# Side-chain requirements of a minibinder against a lipocalin-like protein

The starting design was a helical minibinder of 92 residues, set against the strands and an adjoining loop of a lipocalin-like domain-containing protein from Hyphomicrobiales. All structures, and the effect of every mutation, were inferred by computation rather than measured.

Target sequence, possibly a single domain of the protein: MGLVSVALVAQPASASAGPFSGYQGSWTGSGSIATSNGNERIRCRASYAVDSTGNSLTQRLTCASDSYRFVVVSEVVASGSRISGSWSETTRSLNGSLSGTAADGRYNAHVSGGGFTANISVNSSARHQTVTISTGASNIRRVSMTLQKGG

Starting design: DRLLQEILLERLAEVASKDELMDLYFDEDFPEDLADAVLGREGSMSRREERRLRRRARRNARRAIRYLADNMTDEERREFIAEQLEEVRRQQ

Structure prediction before any mutation:
């Protein structure tokens, strides 16, 4: 094989497997929120916009329970398995930075800003995600949910 | 609160599908609209009473919507809401 026309095609195809590949679209689900006042059931909607490389993600997550509501918007970029970006939570006017790793269907991030901190863990498959958010010092201590693509 | 319940049921009676019902579940304005309607009919309240009303509106709306979405078809929901509205109105 002289010039690697086949290799070029193979390399672009393998390079298209960025860590956010497959996230694109709308997801819905349910879970729980653990607070200083006890646990409540939540329902959530997530929408993801992912570029063709799988390395750029814009995310909007809306969740509500009997007592709580939050909306998180984030913009995340991957370089290999390292991720970085920004987040905001619009109902409390909080925002900050995000850093972590994403590879092999696993996404782990640390977010901080405005005196708020949290660790986010996502396990993602083609149509199913498990999400855990563990906060530092906050009335909301943990949020966990499962999401399904398209409903 | 009977008035909040009646207003909530009246608004939910207008919903045709589970998708529309869940849109209201996530809507930040829907519970506030319910509370505003109660305030309009009951006249003035203290700030403390109003905050309690708004918390109840959020809690009651989300709990009711979740129950309806989880337990009924669209047809069963329409019938259930119609029956609940008649009961609330009969009790004054």
């Amino acid at each position: 094989m002289g010039l690697v026309s086949v290799a070029l095609v193979a390399q672009p195809a393998s390079a298209s497997a960025g860590p956010f590949s497959g996230y694109q679209g709308s997801w819905t689900g349910s879970g729980s929120i653990a607070t200083s006042n006890g646990n409540e059931r939540i329902r959530c909607r997530a929408s993801y916009a992912v570029d063709s490389t799988g390395n750029s993600l814009t995310q909007r997550l809306t969740c509500a329970s009997d007592s709580y509501r939050f909306v998180v918007v984030s913009e995340v970029v991957a370089s290999g398995s390292r991720i970085s970006g920004s987040w905001s939570e619009t109902t409390r006017s909080l925002n900050g930075s995000l850093s972590g790793t994403a590879a092999d269907g696993r996404y782990n991030a640390h977010v901080s800003g405005g005196g708020f901190t949290a660790n986010i863990s996502v396990n993602s498959s083609a149509r199913h995600q498990t999400v855990t958010i563990s906060t530092g010092a906050s009335n909301i201590r943990r949020v966990s949910m499962t999401l399904q693509k398209g409903g | 609160d009977r008035l909040l319940q009646e207003i909530l049921l009246e608004r939910l009676a207008e919903v045709a599908s589970k998708d529309e019902l869940m849109d209201l579940y996530f809507d930040e304005d829907f519970p506030e609209d319910l509370a505003d309607a109660v305030l309009g009919r009951e006249g003035s309240m203290s700030r403390r009473e109003e905050r309690r009303l708004r918390r109840r509106a959020r809690r009651n709306a989300r709990r009711a919507i979740r129950y309806l979405a989880d337990n009924m078809t669209d047809e069963e929901r329409r019938e259930f809401i119609a029956e609940q509205l008649e009961e609330v109105r009969r009790q004054q």

Two binder helices supplied most of the interface. On helix 2, Met22 and Tyr25 lay against target Arg43, and Tyr25 also rested on target Ala64 and hydrogen-bonded to its backbone. Binder Phe26 covered target Arg43, Cys44, Arg45 and Thr62, while binder Asp23 and the loop residue Glu28 formed salt bridges with target Arg45 and Arg69, respectively. On helix 4, Arg59, Arg62, Arg63 and Arg66 gathered around Asp66 in the target loop, and binder Asp70 paired with target Arg41 and Arg43.

## 1. D1N

Against the target, the D1N form was predicted to perform better than the starting design. The mutation removed a negative charge at the binder's amino terminus, where neither residue kept a steady contact with the target. Binder Arg66 ceased to rest on target Arg43, but the contacts did not explain the gain. This variant became the current lead.

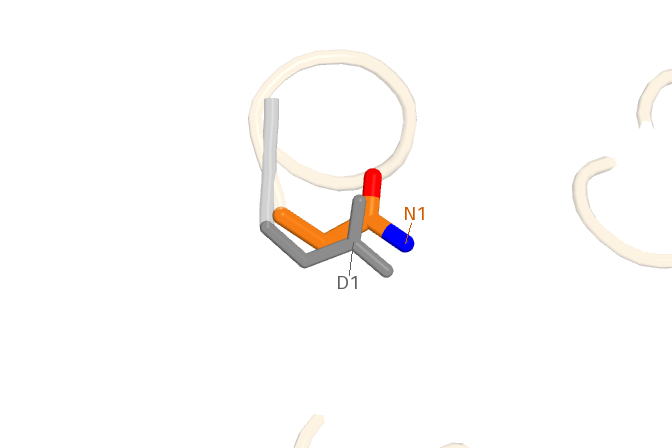
The D1N site, with the old side chain in gray and the new in orange; target residues, blue in close-ups, are too distant to appear here. In every panel, a dashed line is a polar contact in that particular model; some don't hold up in repeat predictions, and the text doesn't count them.

## 2. R2L/R48E/A82R

R2L/R48E/A82R probably improved binding, as modelled, and all three mutations were carried forward. These positions, in binder helices 1, 4 and 5, had no lasting contact with the target before or after. The net shift toward negative charge may have suited an arginine-rich site, although no single mutation could be credited.

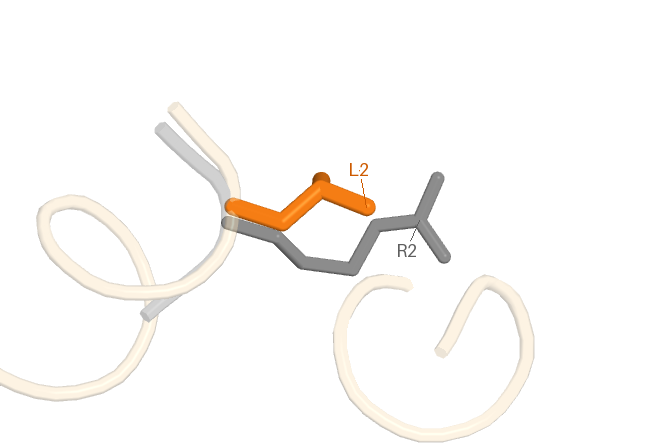
The R2L site, with no target residue near enough to be drawn.

## 3. R58K/R59L/R62V

The expectation was that R58K/R59L/R62V greatly weakened binding, and the lead was retained. Binder Arg58 had only grazed target Asp66, but Arg59 had formed a salt bridge with target Glu40 and a hydrogen bond with Ser67. Binder Arg62 had hydrogen-bonded to the target backbone at Ser65 and Tyr68. The variant could not be placed reliably on the target. Leucine and valine side chains cannot make these polar bonds, which offered a plausible reason, though the mutations were not tested separately.

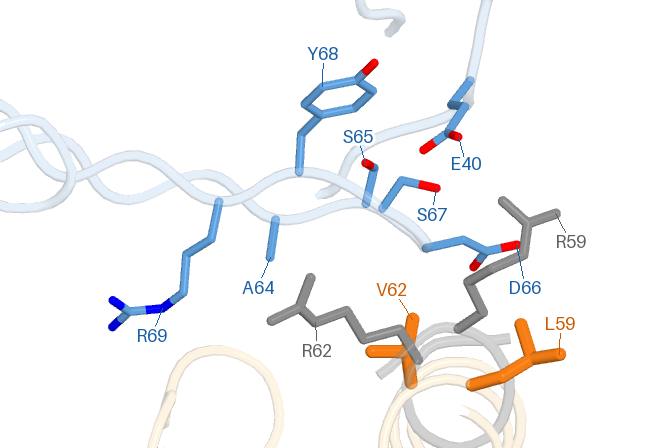
R62V and R59L beside target Glu40 and the stretch from Ala64 to Arg69.

## 4. D19S/M22L/E28D

The D19S/M22L/E28D form was computed to perform far worse than the current lead and was set aside. Binder Ser19 lost the aspartate's faint contact with target Arg45, while Leu22 still lay against target Arg43. Binder Asp28 stayed against target Arg69 and added a salt bridge that the lead by then lacked. Such modest changes did not account for so large a decline.

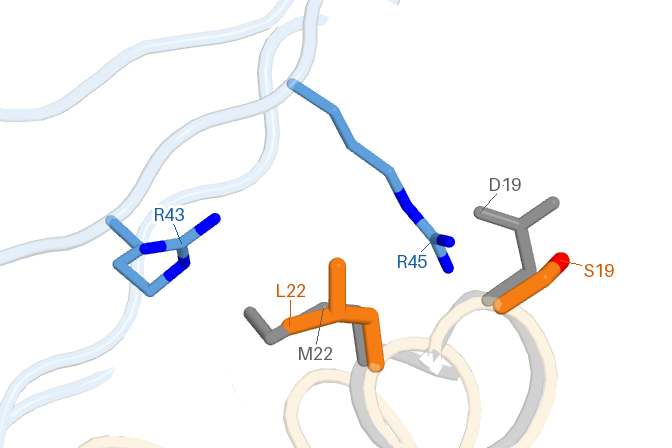
M22L and D19S with target Arg43 and Arg45.

## 5. Y25F/F26Y/E28D

Y25F/F26Y/E28D probably impaired binding, according to the prediction, and was not kept. Binder Phe25 still covered target Arg43 and Ala64 but, lacking the hydroxyl, lost the hydrogen bond to the Ala64 backbone. Binder Tyr26 reproduced the phenylalanine's contacts, Asp28 again paired with target Arg69, and binder Arg62 no longer leaned on target Ala64. The missing hydrogen bond was a reasonable suspect, but a cost from either of the other mutations could not be excluded.

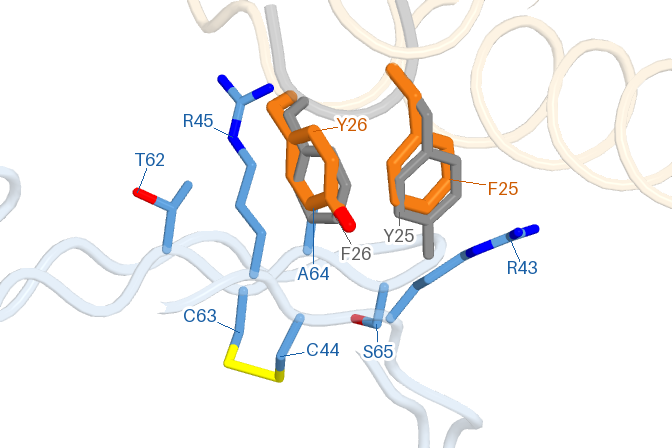
F26Y and Y25F against target Arg43 to Arg45 and Thr62 to Ser65.

## 6. D19E/Y25I/F26I

The computed estimate was that D19E/Y25I/F26I weakened binding severely, so the lead stood. No dependable binding arrangement emerged. Binder Asp19 had been peripheral, whereas the rings of Tyr25 and Phe26 had spread across the target strands around Arg43. Isoleucine is hydrophobic but shorter and branched, and it probably could not replace a flat ring on this surface.

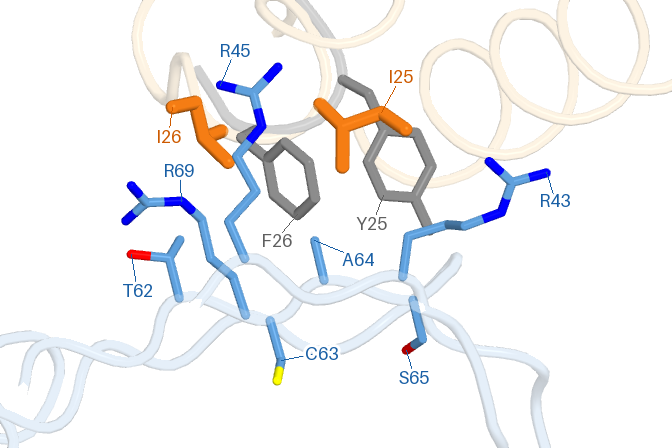
F26I and Y25I, superimposed on the earlier design's pose, near target Arg43, Arg45, Thr62, Ala64 and Arg69.

## 7. R66V

Against the target, the R66V form was predicted to perform worse than the current lead, and it was dropped. In that lead, binder Arg66 was again resting on target Arg43 while forming a salt bridge with target Asp66. Valine preserved the packing but not the bridge, and binder Met22 also lost contact with target Arg43. This isolated mutation suggested that nonpolar contact was not enough at this point on helix 4.

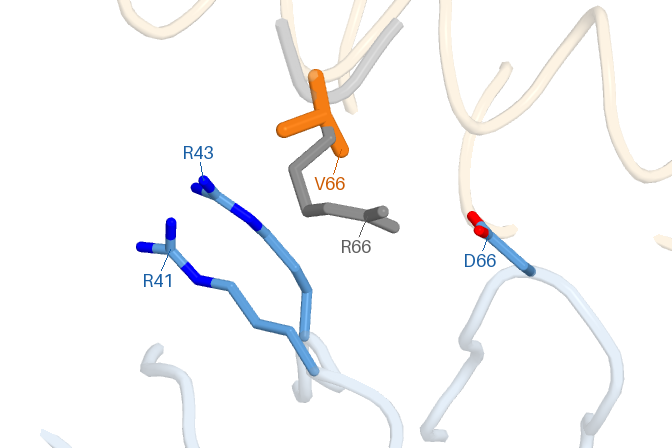
R66V among target Arg41, Arg43 and Asp66.

## 8. F26W

F26W probably caused a large loss of predicted binding and was discarded. Binder Phe26 had fitted against target Arg43, Cys44, Arg45 and Thr62, with its backbone hydrogen-bonded to target Arg69. With tryptophan, the binder's placement became uncertain. Aromatic character alone thus seemed insufficient, perhaps because the larger double ring could not settle between the surrounding side chains.

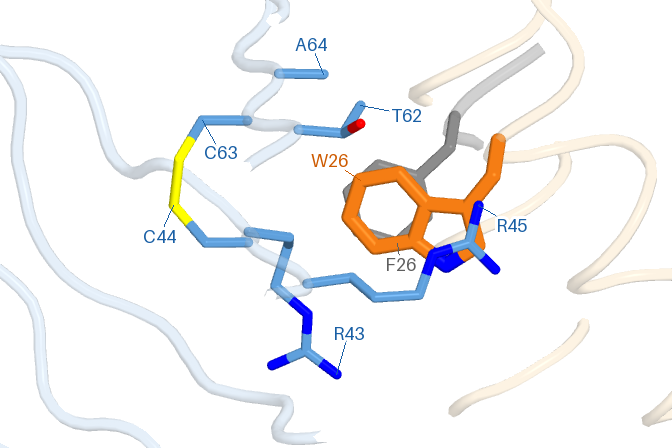
F26W facing target Arg43 to Arg45 and Thr62 to Ala64.

## 9. F26Y/R63Q/R66K

F26Y/R63Q/R66K was expected to weaken binding sharply, and the lead was unchanged. Binder Arg63 and Arg66 had both formed salt bridges with target Asp66, but the variant had no well-defined position on the target. Glutamine removed one charge, and lysine kept the other with less reach and fewer hydrogen-bond donors. Since Tyr26 had retained its contacts in step 5, the helix 4 mutations probably contributed, alone or together with the added hydroxyl.

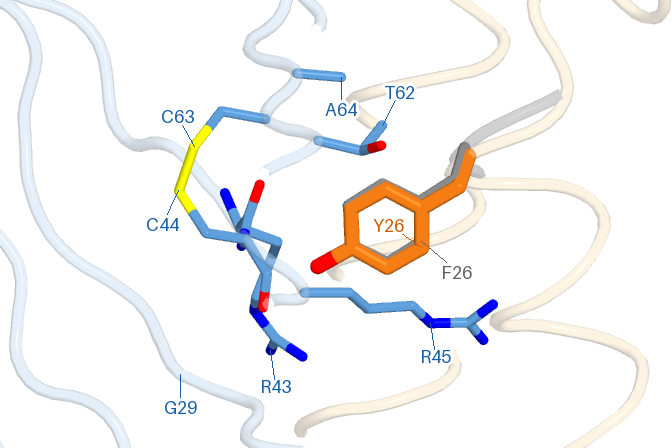
F26Y, laid onto the earlier design's pose, with target residues including Gly29, Arg43, Cys44, Arg45 and Thr62.

## 10. M22F/Y25D/E28Q

The M22F/Y25D/E28Q form performed far worse than the current lead in the prediction and was not pursued. Its contacts could not be assigned with confidence. Binder Asp25 might have complemented target Arg43 in charge, but it lacked the tyrosine's ring and its reach toward the target Ala64 backbone. That loss may have mattered, although it could not be separated from the bulkier Phe22 or the neutral Gln28 in the binder.

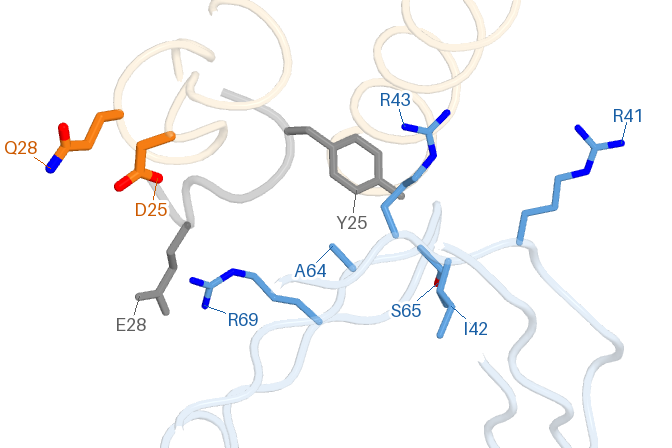
E28Q and Y25D, placed on the earlier design's pose, near target Arg41, Arg43, Ala64 and Arg69.

## 11. E28A/R51E/L68M

E28A/R51E/L68M probably improved modelled binding, and this variant became the current lead. Binder Glu28 had rested against target Arg69, which the small Ala28 only brushed, and binder Arg62 lost its contact with target Ala64. Positions 51 and 68, on binder helix 4, made no persistent target contact in either form. The contacts therefore left the gain unexplained, but they indicated that an acid at position 28 was dispensable in this combination.

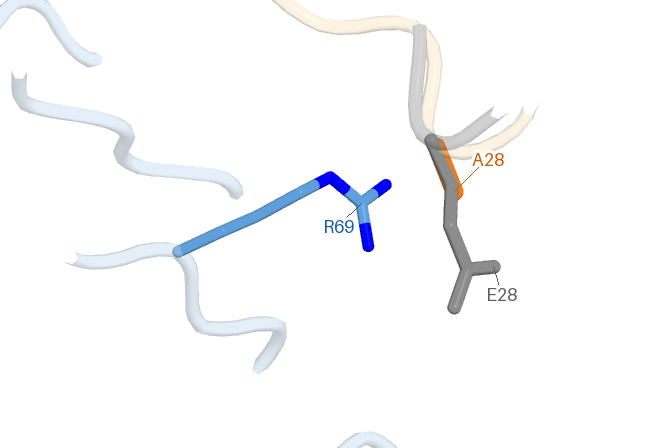
E28A beside target Arg69.

## 12. F26H

The prediction was that F26H greatly weakened binding, and phenylalanine was retained. The binder no longer took up a reliable orientation. Histidine is smaller and more polar, and it was probably a poor partner for target Cys44, Thr62 and the aliphatic stems of Arg43 and Arg45. Together with step 8, this pointed to narrow limits on ring size and polarity.

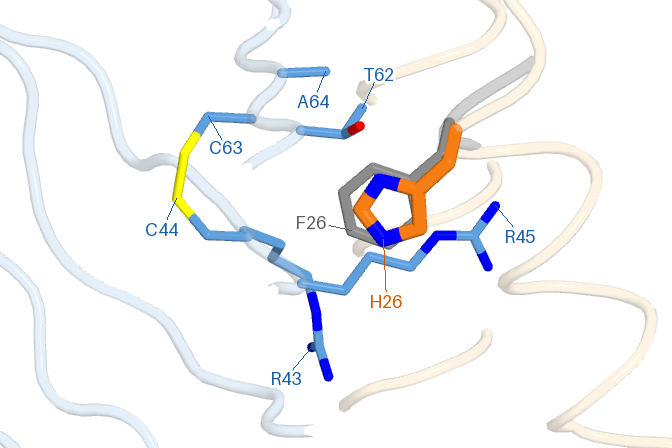
F26H, overlaid on the earlier design's pose, against target Arg43 to Arg45 and Thr62 to Ala64.

## 13. R63H

Against the target, the R63H form was computed to perform on a par with the current lead, and it was not adopted. By this stage, binder Arg63 lay against target Asp66 without a salt bridge. Histidine kept that contact and added hydrogen bonds to Asp66 through both side chain and backbone. The position apparently tolerated another polar partner, although the extra bonds brought no evident benefit.

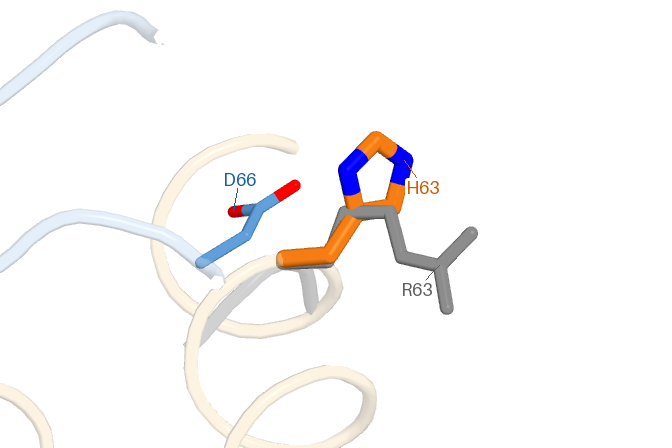
R63H next to target Asp66.

## 14. M22A/R63A/R66N

M22A/R63A/R66N probably impaired predicted binding by a wide margin and was rejected. Binder Ala22 gave up the methionine's contact with target Arg43 and only skimmed Arg45, while binder Ala63 scarcely reached target Asp66. Binder Asn66 hydrogen-bonded to target Arg43 but lost the salt bridge to Asp66. Although binder Arg62 regained contact with target Ala64, the shorter side chains seemed to have loosened the hold of both helices.

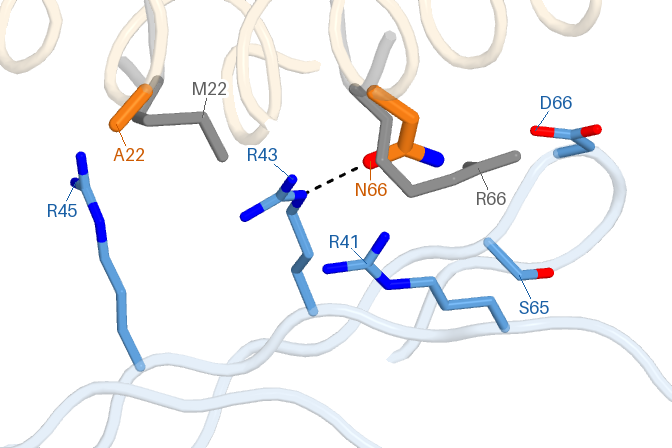
R66N and M22A with target Arg41, Arg43, Arg45, Ser65 and Asp66.

## 15. M22Y/Y25K/R59E

The expectation was that M22Y/Y25K/R59E weakened binding drastically, and the lead was kept. No trustworthy complex was obtained. Binder Lys25 put a positive charge where a ring had met target Arg43, and binder Glu59 put a negative one where arginine had engaged target Glu40 and Asp66. Repulsion at both sites was a likely explanation, with the part played by binder Tyr22 unresolved.

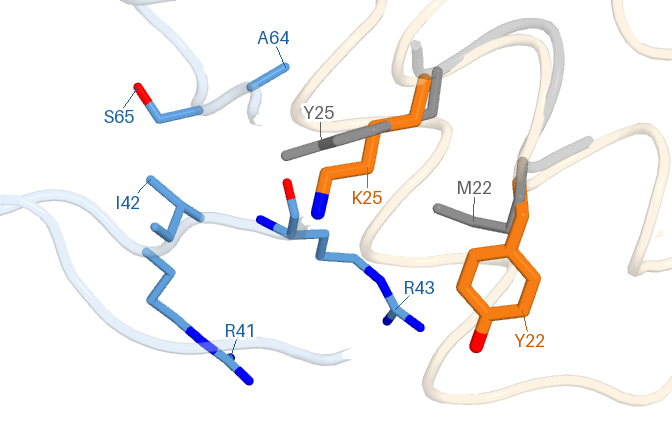
Y25K and M22Y, set on the earlier design's pose, near target Arg41 to Arg43, Ala64 and Ser65.

## The final design and the preferences of the target

The best design was that of step 11, which carried D1N/R2L/E28A/R48E/R51E/L68M/A82R. It was predicted to bind far better than the starting design, through a confidently modelled interface.

Final sequence: NLLLQEILLERLAEVASKDELMDLYFDADFPEDLADAVLGREGSMSREEEERLRRRARRNARRAIRYMADNMTDEERREFIREQLEEVRRQQ

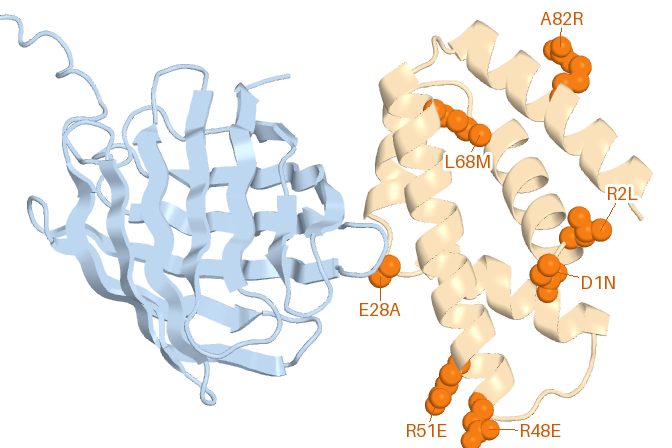
The final complex, with the target in pale blue, the binder in pale orange and the side chains that differ from the start as orange spheres.

The predictions favored a binder that laid aromatic rings on the target's arginine-rich strands and offered positive charge to target Glu40 and Asp66. On helix 2, the clearest preference was for Phe26, where neither tryptophan nor histidine served. Tyr25, with its hydrogen bond to target Ala64, and the flexible Met22 also appeared preferable, though only from combined mutations. On helix 4, the predictions favored Arg66 for its salt bridge and, less directly, Arg59 and Arg62 for their polar bonds, while position 63 accepted arginine or histidine. Binder Asp23 and Asp70 paired with target Arg45 and Arg43, respectively, but were never varied.

The predictions disfavored variants that removed the rings, shortened the bonding arginines or brought like charges together at binder positions 25 and 59. They favored leaving this central set intact, since every computed gain came from mutations at the edge of the interface or away from it.